# A minibinder against a DUF1902 domain-containing protein

The binder covered a surface made of strands, loops and a helical face on a DUF1902 domain-containing protein from Pseudomonadota. Small and nonpolar side chains lay across this patch, interspersed with charged ones. Nothing here was measured: every structure and every effect on binding came from computational prediction.

Target sequence: MRPEHEFFVAVEWDEEAQVWYVADSDVPGLATEASSMDQMIAKLKVMVPELLEENGVIEAVHAEVPFALMANVAGIASRA

Starting binder, 76 residues: MIEELFKLVEKLAEEDGDTPLIRKLKKFAEEMKKSPKEKRKQIAKWMLSALKYDDKHKSEPGERFEKVLKEVVAQQ

A model of the two together, with the target as the first chain:
Amino acid sequence: MRPEHEFFVAVEWDEEAQVWYVADSDVPGLATEASSMDQMIAKLKVMVPELLEENGVIEAVHAEVPFALMANVAGIASRA
Amino acid sequence: MIEELFKLVEKLAEEDGDTPLIRKLKKFAEEMKKSPKEKRKQIAKWMLSALKYDDKHKSEPGERFEKVLKEVVAQQ
């Protein structure tokens, strides 16, 4: 069974805090941070459906919620 | 009630640093201050979700923060 809408979560890396954080999403109220992408993915798999149900966007009968996780990473490369 | 939330989020920032999550919680509290009752409840539920899955903020200020948020959600 495939839902009609695929939600997105855009994460960014905060150099000072050393965490990934949710910079943008179409899931209302989604806010979290994690030290690794693996941790972020694990959190999002639980938080996204829970928030959507709490916000009245989905009903509990819809057990699967697809989402796209997007990350922008920028770096400065230099020669020692 | 909302004033206490601002005090508690500042204590969290002092303990763990002003991380992206803490900054977002501050923004949620600011929005809650400007909002009618039903929107305040919705924002409180969003903040509770963020705290539920955050292992860094299990200190005493964080527990009190959750308690106040639950009181906001319970308002008639």
């Amino acid at each position: 069974m495939r839902p009609e809408h695929e939600f997105f979560v855009a994460v960014e890396w905060d150099e000072e805090a050393q965490v990934w954080y949710v910079a943008d999403s179409d899931v209302p109220g989604l806010a979290t941070e994690a030290s690794s992408m693996d941790q972020m993915i694990a959190k999002l798999k639980v938080m996204v459906p829970e928030l959507l149900e709490e916000n009245g966007v989905i009903e509990a009968v819809h057990a699967e919620v697809p989402f796209a996780l997007m990350a922008n990473v920028a770096g400065i490369a230099s020669r020692a | 009630m909302i004033e206490e939330l601002f005090k508690l989020v500042e204590k969290l920032a002092e303990e763990d640093g002003d991380t992206p999550l803490i900054r977002k919680l501050k923004k949620f509290a600011e929005e809650m201050k400007k909002s009618p009752k039903e929107k305040r409840k919705q924002i409180a539920k969003w903040m509770l979700s963020a705290l539920k899955y955050d292992d860094k903020h299990k200190s005493e200020p964080g527990e009190r923060f959750e308690k106040v948020l639950k009181e906001v959600v319970a308002q008639q």

In the starting model, the binder's second helix and the loop before it lay against target D14, A17, V19, Y21, G29, A31 and E33. Its third helix met target P28, G29 and A31 and the helical stretch from K43 to N55. Each mutant was made from the current lead, initially this design, and compared with it. Mutations always refer to the binder.

## 1. A29I and Q42M

Predicted affinity rose with A29I and Q42M, and this mutant became the current lead. In the third helix, Q42 had only grazed target N55, whereas methionine settled against it. Position 29, in the second helix, had no consistent target contact before or after. The flexible, nonpolar methionine may have fitted the interface edge better, although isoleucine could have helped within the binder.

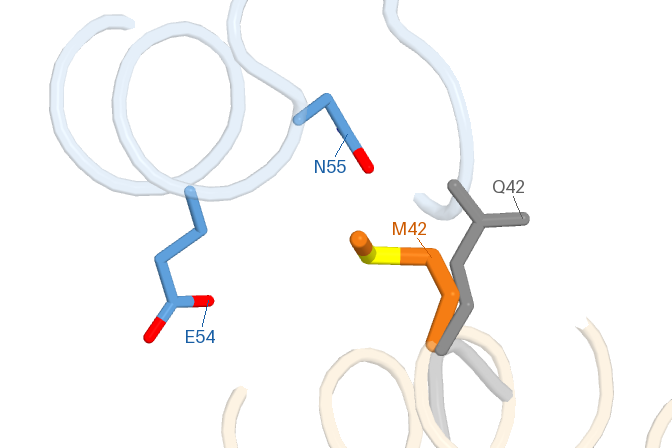
Q42M beside target E54 and N55, with the old side chain gray, the new one orange and target residues blue. Only one of the repeated predictions is pictured each time, with dashes for its possible hydrogen bonds; the description keeps to bonds found in a majority of the models.

## 2. F28N and K52H

F28N with K52H was expected to give a weaker binder. The F28 ring in the second helix had covered target G29 and A31, and K52 in the third had formed a salt bridge with target E50. Neither replacement kept a stable contact. Binder Y53 also lost its backbone hydrogen bond to target K43. New hydrogen bonds from binder D54 to target T32 and E33 apparently did not compensate.

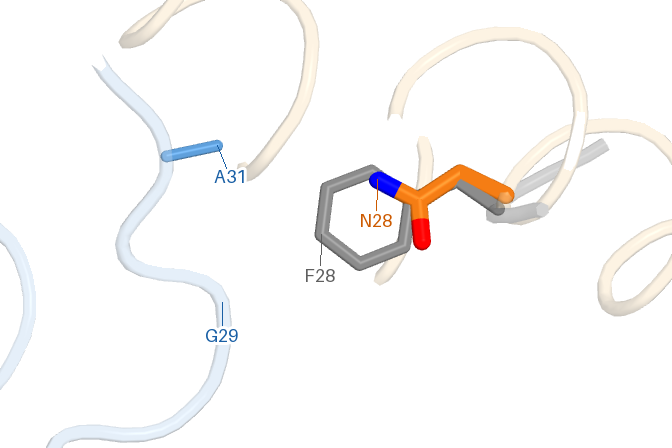
F28N with target G29 and A31.

## 3. R23N and S49G

Predicted binding was reduced by R23N and S49G. Short, neutral asparagine gave up the second helix's salt bridge to target D14. In the third helix, serine had rested against target L51, but glycine only brushed target M47, and neighbouring binder A50 lost contact with target A31. Glycine also tends to destabilize helices, which may have added to the cost.

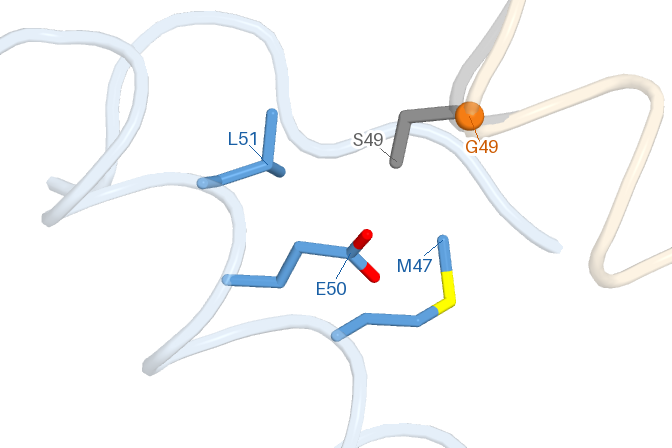
S49G near target M47, E50 and L51.

## 4. L21Q and Y53W

With L21Q and Y53W, predicted affinity fell sharply. Glutamine kept the second-helix leucine's contacts with target A31 and E33, adding target T32 and a hydrogen bond to the A31 backbone. Tryptophan in the third helix retained the tyrosine's hydrogen bonds and contacts with target V46 and M47, but no longer lay against target E50. Binder T19 lost its hydrogen bond to target E33. These modest changes did not explain so large a drop, though burying a polar amide could have been costly.

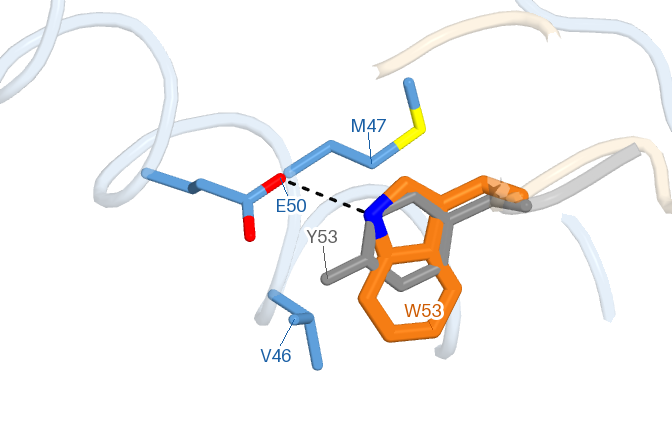
Y53W with target V46, M47 and E50.

## 5. K45R and A50R

The third-helix pair K45R and A50R was predicted to be very harmful. Position 45 only skimmed target E54 as either lysine or arginine. A50 had sat against target A31, while the long, charged arginine met target T32 instead. Binder T19, L21 and M42 lost interactions with target E33, A31 and N55, respectively, suggesting that bulk at position 50 disturbed the wider fit.

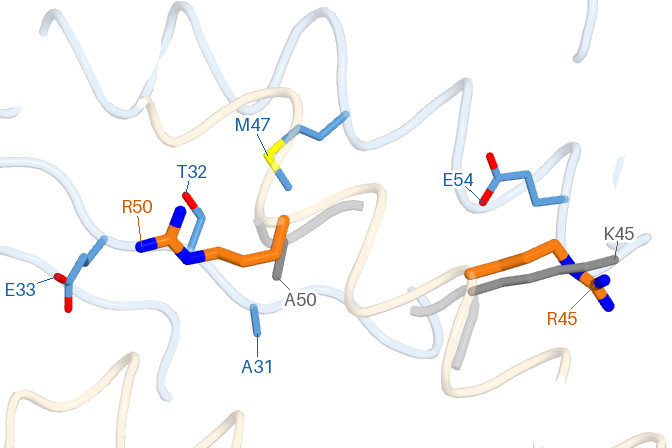
A50R and K45R with target A31, T32, E33, M47 and E54.

## 6. L21V and Y53G

Predicted binding was weaker for L21V with Y53G. The shorter valine kept the backbone hydrogen bond to target E33 but exchanged contact with target A31 for T32. Glycine removed the ring that had spanned target V46, M47 and E50, along with the hydrogen bonds to E50 and K43, leaving only a faint contact with K43. Uncovering this partly nonpolar helical face was a plausible cause.

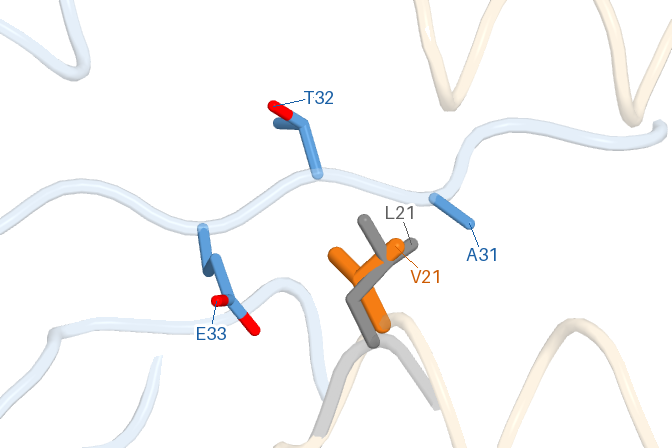
L21V beside target A31, T32 and E33.

## 7. K24I and D55Y

K24I and D55Y together lowered predicted affinity. In the second helix, isoleucine touched target A31 as lysine had. D55, in the loop after the third helix, had been marginally in contact with target K43, and tyrosine found no lasting partner. Binder D54 gained hydrogen bonds, but binder T19 lost target A17 and E33, and binder L21 lost target A31. The damage may therefore have been indirect.

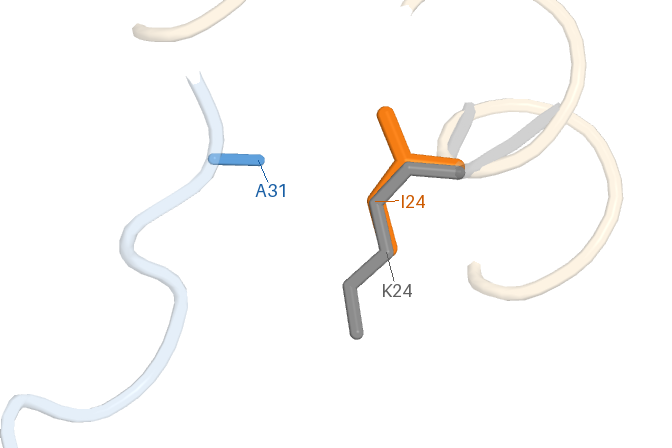
K24I with target A31.

## 8. W46I and D55W

The mutant carrying W46I and D55W was expected to be a much weaker binder. It could not be placed reliably on the target, so its contacts could not be interpreted. In the current lead, W46 in the third helix covered target P28 and G29 and hydrogen-bonded to target N55, while binder D55 lay at the edge of target K43. Either mutation, or their combination, could have been responsible.

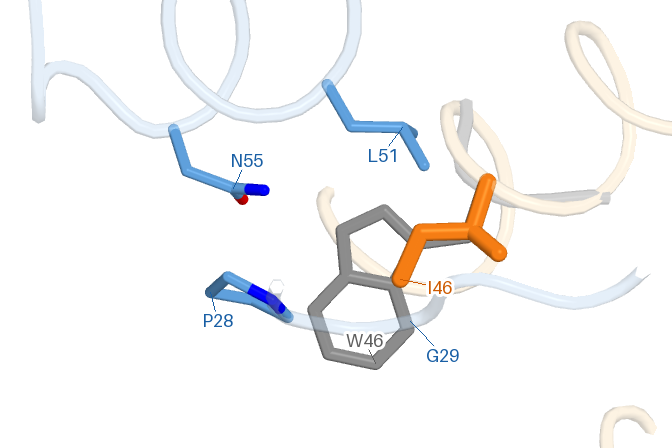
W46I with target P28, G29, L51 and N55.

## 9. P20Y and K52N

Predicted affinity fell with P20Y and K52N. At the start of the second helix, proline had nestled among target D14, V19 and Y21. Tyrosine kept only Y21 of these, extending to target A31, T32 and E33 and hydrogen-bonding to the target V22 backbone. Binder T19 and L21 lost contacts, as though displaced by the ring. Asparagine at position 52 also gave up the salt bridge to target E50.

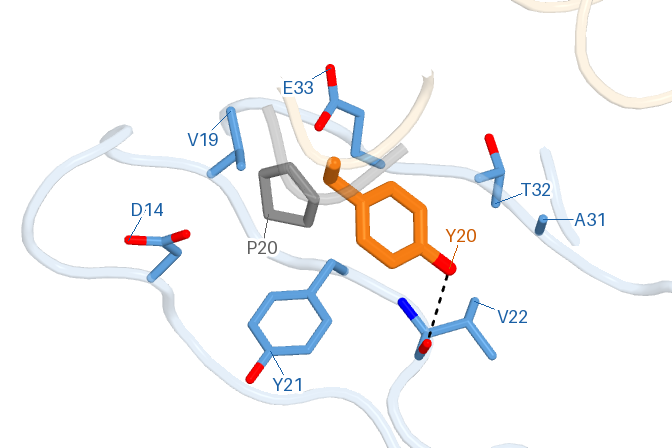
P20Y among target D14, V19, Y21, V22, A31, T32 and E33.

## 10. T19D and A50F

T19D with A50F greatly reduced predicted binding. T19, in the loop before the second helix, had touched target A17 and hydrogen-bonded to target E33. Aspartate lost both interactions and placed a negative charge near that glutamate. Phenylalanine still met target A31, but with far more bulk than alanine. Repulsion and crowding may both have contributed, despite a new salt bridge from binder K56 to target E33.

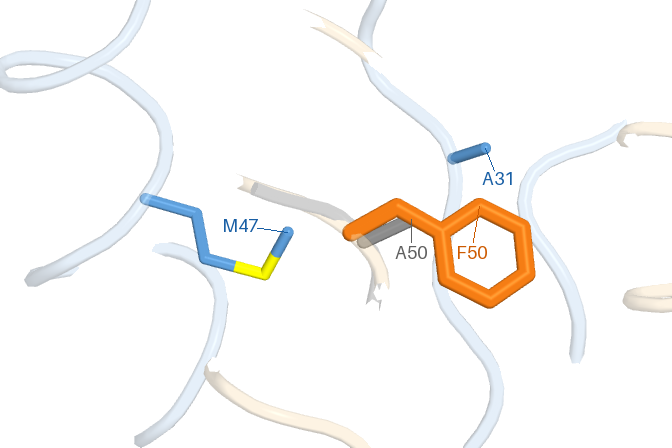
A50F near target A31 and M47.

## 11. L21I and A50V

The combination of L21I and A50V was predicted to be harmful. Both residues kept their contacts, and isoleucine added target T32. Binder D54 and K56 gained salt bridges to target K43 and E33, but binder T19 lost its hold on target A17 and E33. Both new side chains branch close to the backbone, which may have suited the tight space around target A31 poorly.

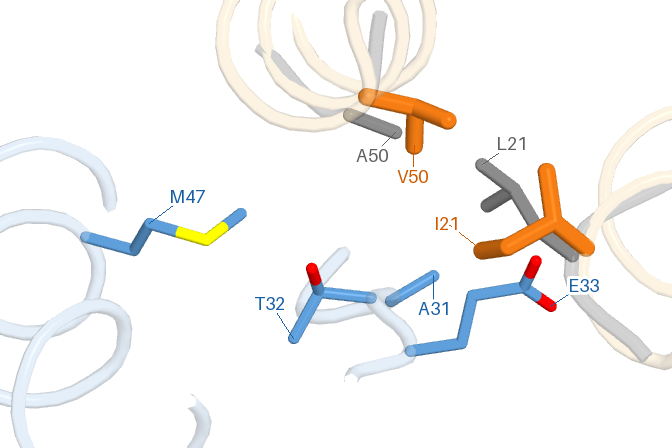
L21I and A50V with target A31, T32, E33 and M47.

## 12. L21Y and F28M

Predicted binding weakened with L21Y and F28M. Tyrosine touched target A31, T32 and E33 but lacked the leucine's backbone hydrogen bond to E33. Methionine reached target G29 without covering A31 as phenylalanine had. Binder P20 also lost target V19, and binder R23 lost its salt bridge to target D14, suggesting that the second helix had shifted.

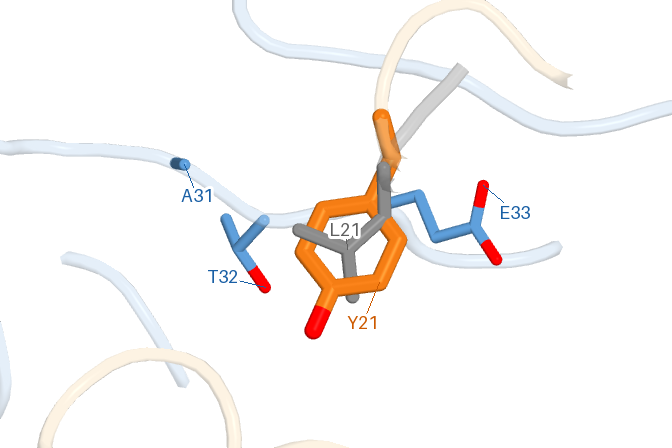
L21Y beside target A31, T32 and E33.

## 13. L21I and F28M

L21I paired with F28M was expected to bind more weakly than the current lead. Isoleucine preserved the leucine's contacts, including the backbone hydrogen bond to target E33, and added target T32. Methionine again kept only target G29, and binder A50 lost target A31. Poorer coverage of A31 may have outweighed the interactions binder D54 gained with target T32 and K43.

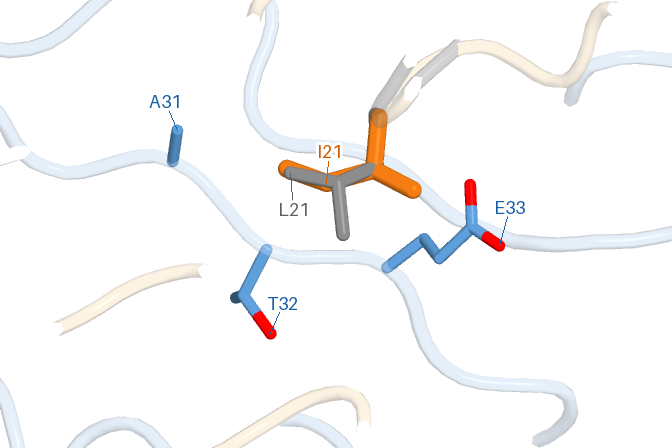
L21I with target A31, T32 and E33.

## 14. R23I and Y53V

R23I and Y53V reduced predicted affinity. Nonpolar isoleucine could not replace the arginine's salt bridge to target D14. Valine touched target K43 and M47, but lost the tyrosine's hydrogen bonds and its reach to target V46 and E50. Binder A50 also lost target A31. Binder D54 gained interactions with target T32 and K43 and no longer sat near the like-charged target E33, apparently too little to offset the losses.

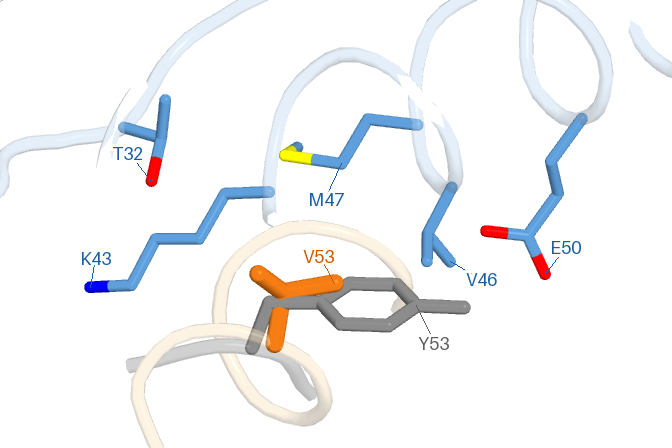
Y53V with target T32, K43, V46, M47 and E50.

## 15. F28W and S49I

Predicted binding was improved by F28W and S49I, and this mutant took over as the current lead. Tryptophan covered target G29 and A31, as phenylalanine had. Serine had touched only target L51, whereas isoleucine also lay against target E50 and E54. Binder D55 gained a salt bridge to target K43, while binder M42 lost target N55. Broader nonpolar packing at position 49 was a plausible reason, but neither mutation was tested alone.

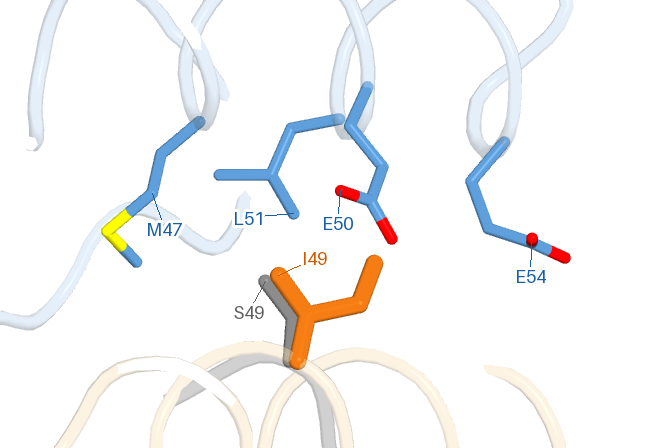
S49I among target M47, E50, L51 and E54.

## 16. K24Y and A50L

Against the new lead, K24Y with A50L gave weaker predicted binding. Lysine had touched only target A31; tyrosine added target Y21 and T32 and hydrogen-bonded to the backbone of target V22 and T32. Leucine kept the alanine's contact with A31. However, binder T19 lost target A17 and E33, and binder L21 lost A31. The larger side chains seemed to make their contacts at their neighbours' expense.

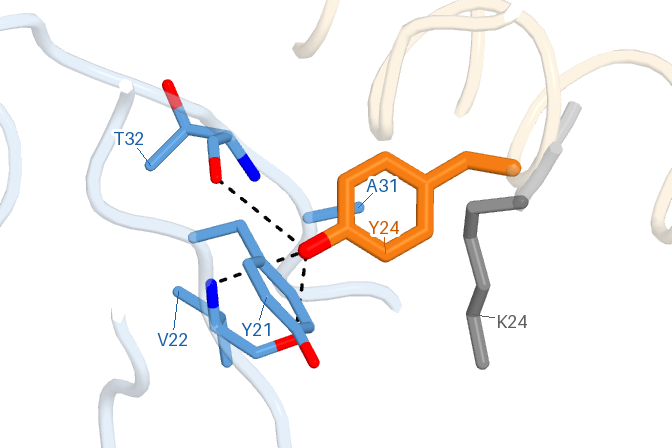
K24Y with target Y21, V22, A31 and T32.

## 17. W46F and Y53F

Predicted affinity declined with W46F and Y53F. Both mutations kept an aromatic ring but removed a hydrogen-bonding group. F46 still covered target P28 and G29 and also touched target L51 and N55, without the hydrogen bond to N55. F53 retained target V46 and M47 and the backbone bond to target K43, but lost target E50 entirely. The polar groups therefore appeared to matter, at one position or both.

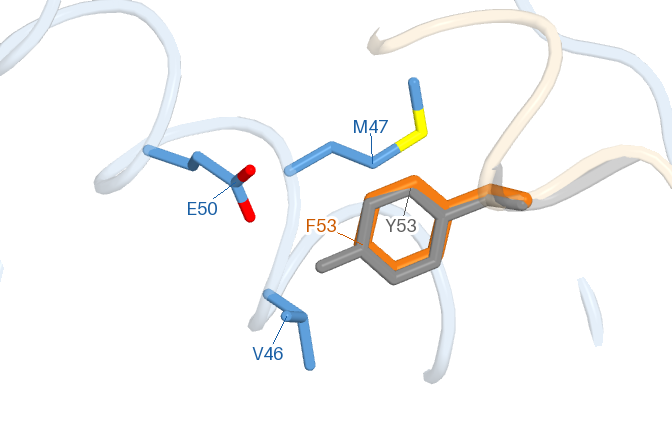
Y53F beside target V46, M47 and E50.

## 18. P20L and K45E

P20L with K45E was predicted to be severely harmful. Leucine kept the proline's contacts with target D14 and Y21 but lost target V19. In this lead, K45 formed a salt bridge with target E54, and glutamate replaced it with a close pairing of like charges. Binder T19 and L21 lost the same contacts as with P20Y. Repulsion and a disturbed start to the second helix could both have contributed.

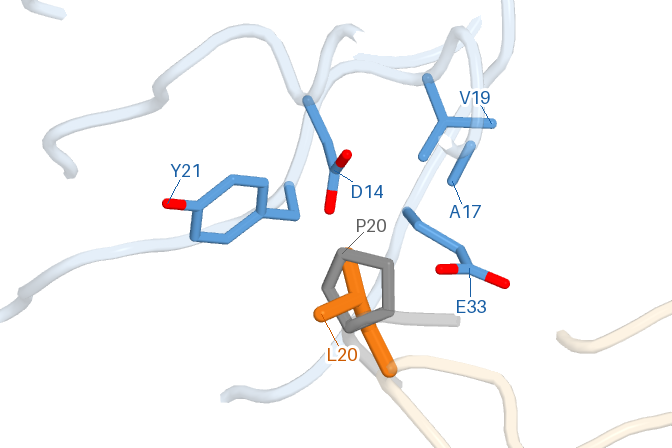
P20L among target D14, A17, V19, Y21 and E33.

## 19. W28L and W46N

Predicted binding was essentially unchanged by W28L and W46N, and the current lead was retained. Leucine lost the tryptophan's contacts with target G29 and A31. Asparagine exchanged target P28 for L51 while keeping target G29 and the hydrogen bond to target N55. Binder T19 and M42 gained contacts, while binder K24 and D55 lost theirs. Neither large ring seemed essential in this background, and the preserved hydrogen bond may have helped.

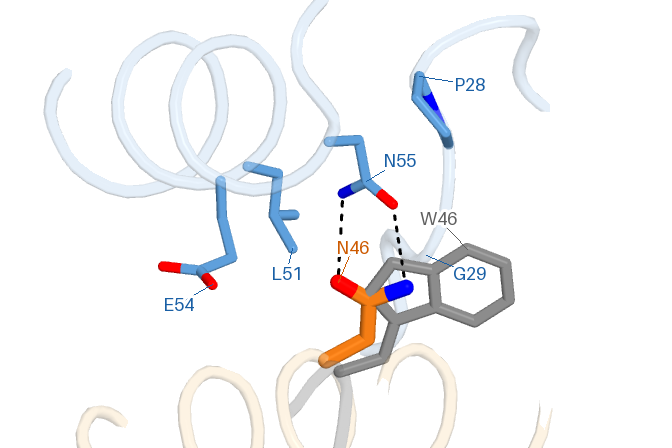
W46N with target P28, G29, L51, E54 and N55.

## The final design

Mutant 15 was the best overall, carrying A29I and Q42M from the first mutant together with F28W and S49I. Its interface was modelled with confidence, and its predicted binding was much stronger than the starting design's.

Final binder: MIEELFKLVEKLAEEDGDTPLIRKLKKWIEEMKKSPKEKRKMIAKWMLIALKYDDKHKSEPGERFEKVLKEVVAQQ

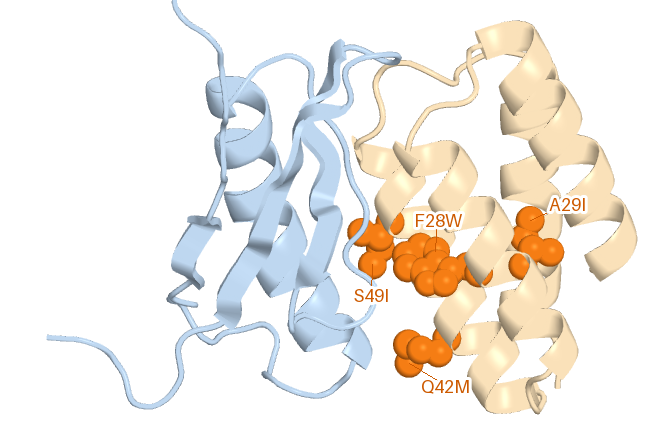
The final complex, with the target pale blue, the binder pale orange and side chains that differ from the start as orange spheres.

## What the target wants from a binder

Because mutations came in pairs, these preferences are inferences. The predictions favored a close fit from target A17 to E33: binder T19 hydrogen-bonding to E33, compact P20 against V19 and Y21, L21 and K24 against A31, and a small alanine at position 50. Every mutant that enlarged position 50 or replaced P20 or L21 fared worse, even when it added contacts.

On the target's helical face, the predictions favored binder Y53, with its ring over V46 and M47 and its hydroxyl toward E50, and nonpolar I49 against L51. At binder position 46, tryptophan or asparagine could supply a hydrogen bond to target N55. Tryptophan at binder position 28 covered target G29 and A31, although leucine was tolerated alongside W46N. Binder I29 and M42 had no clear role at the final interface.

The preferred charges were complementary: binder R23, K45 and K52 opposite target D14, E54 and E50, and binder D55 opposite target K43. The predictions argued against acids at binder positions 19 and 45, aromatic rings at 55, and added bulk that pushed binder T19 and L21 off their partners.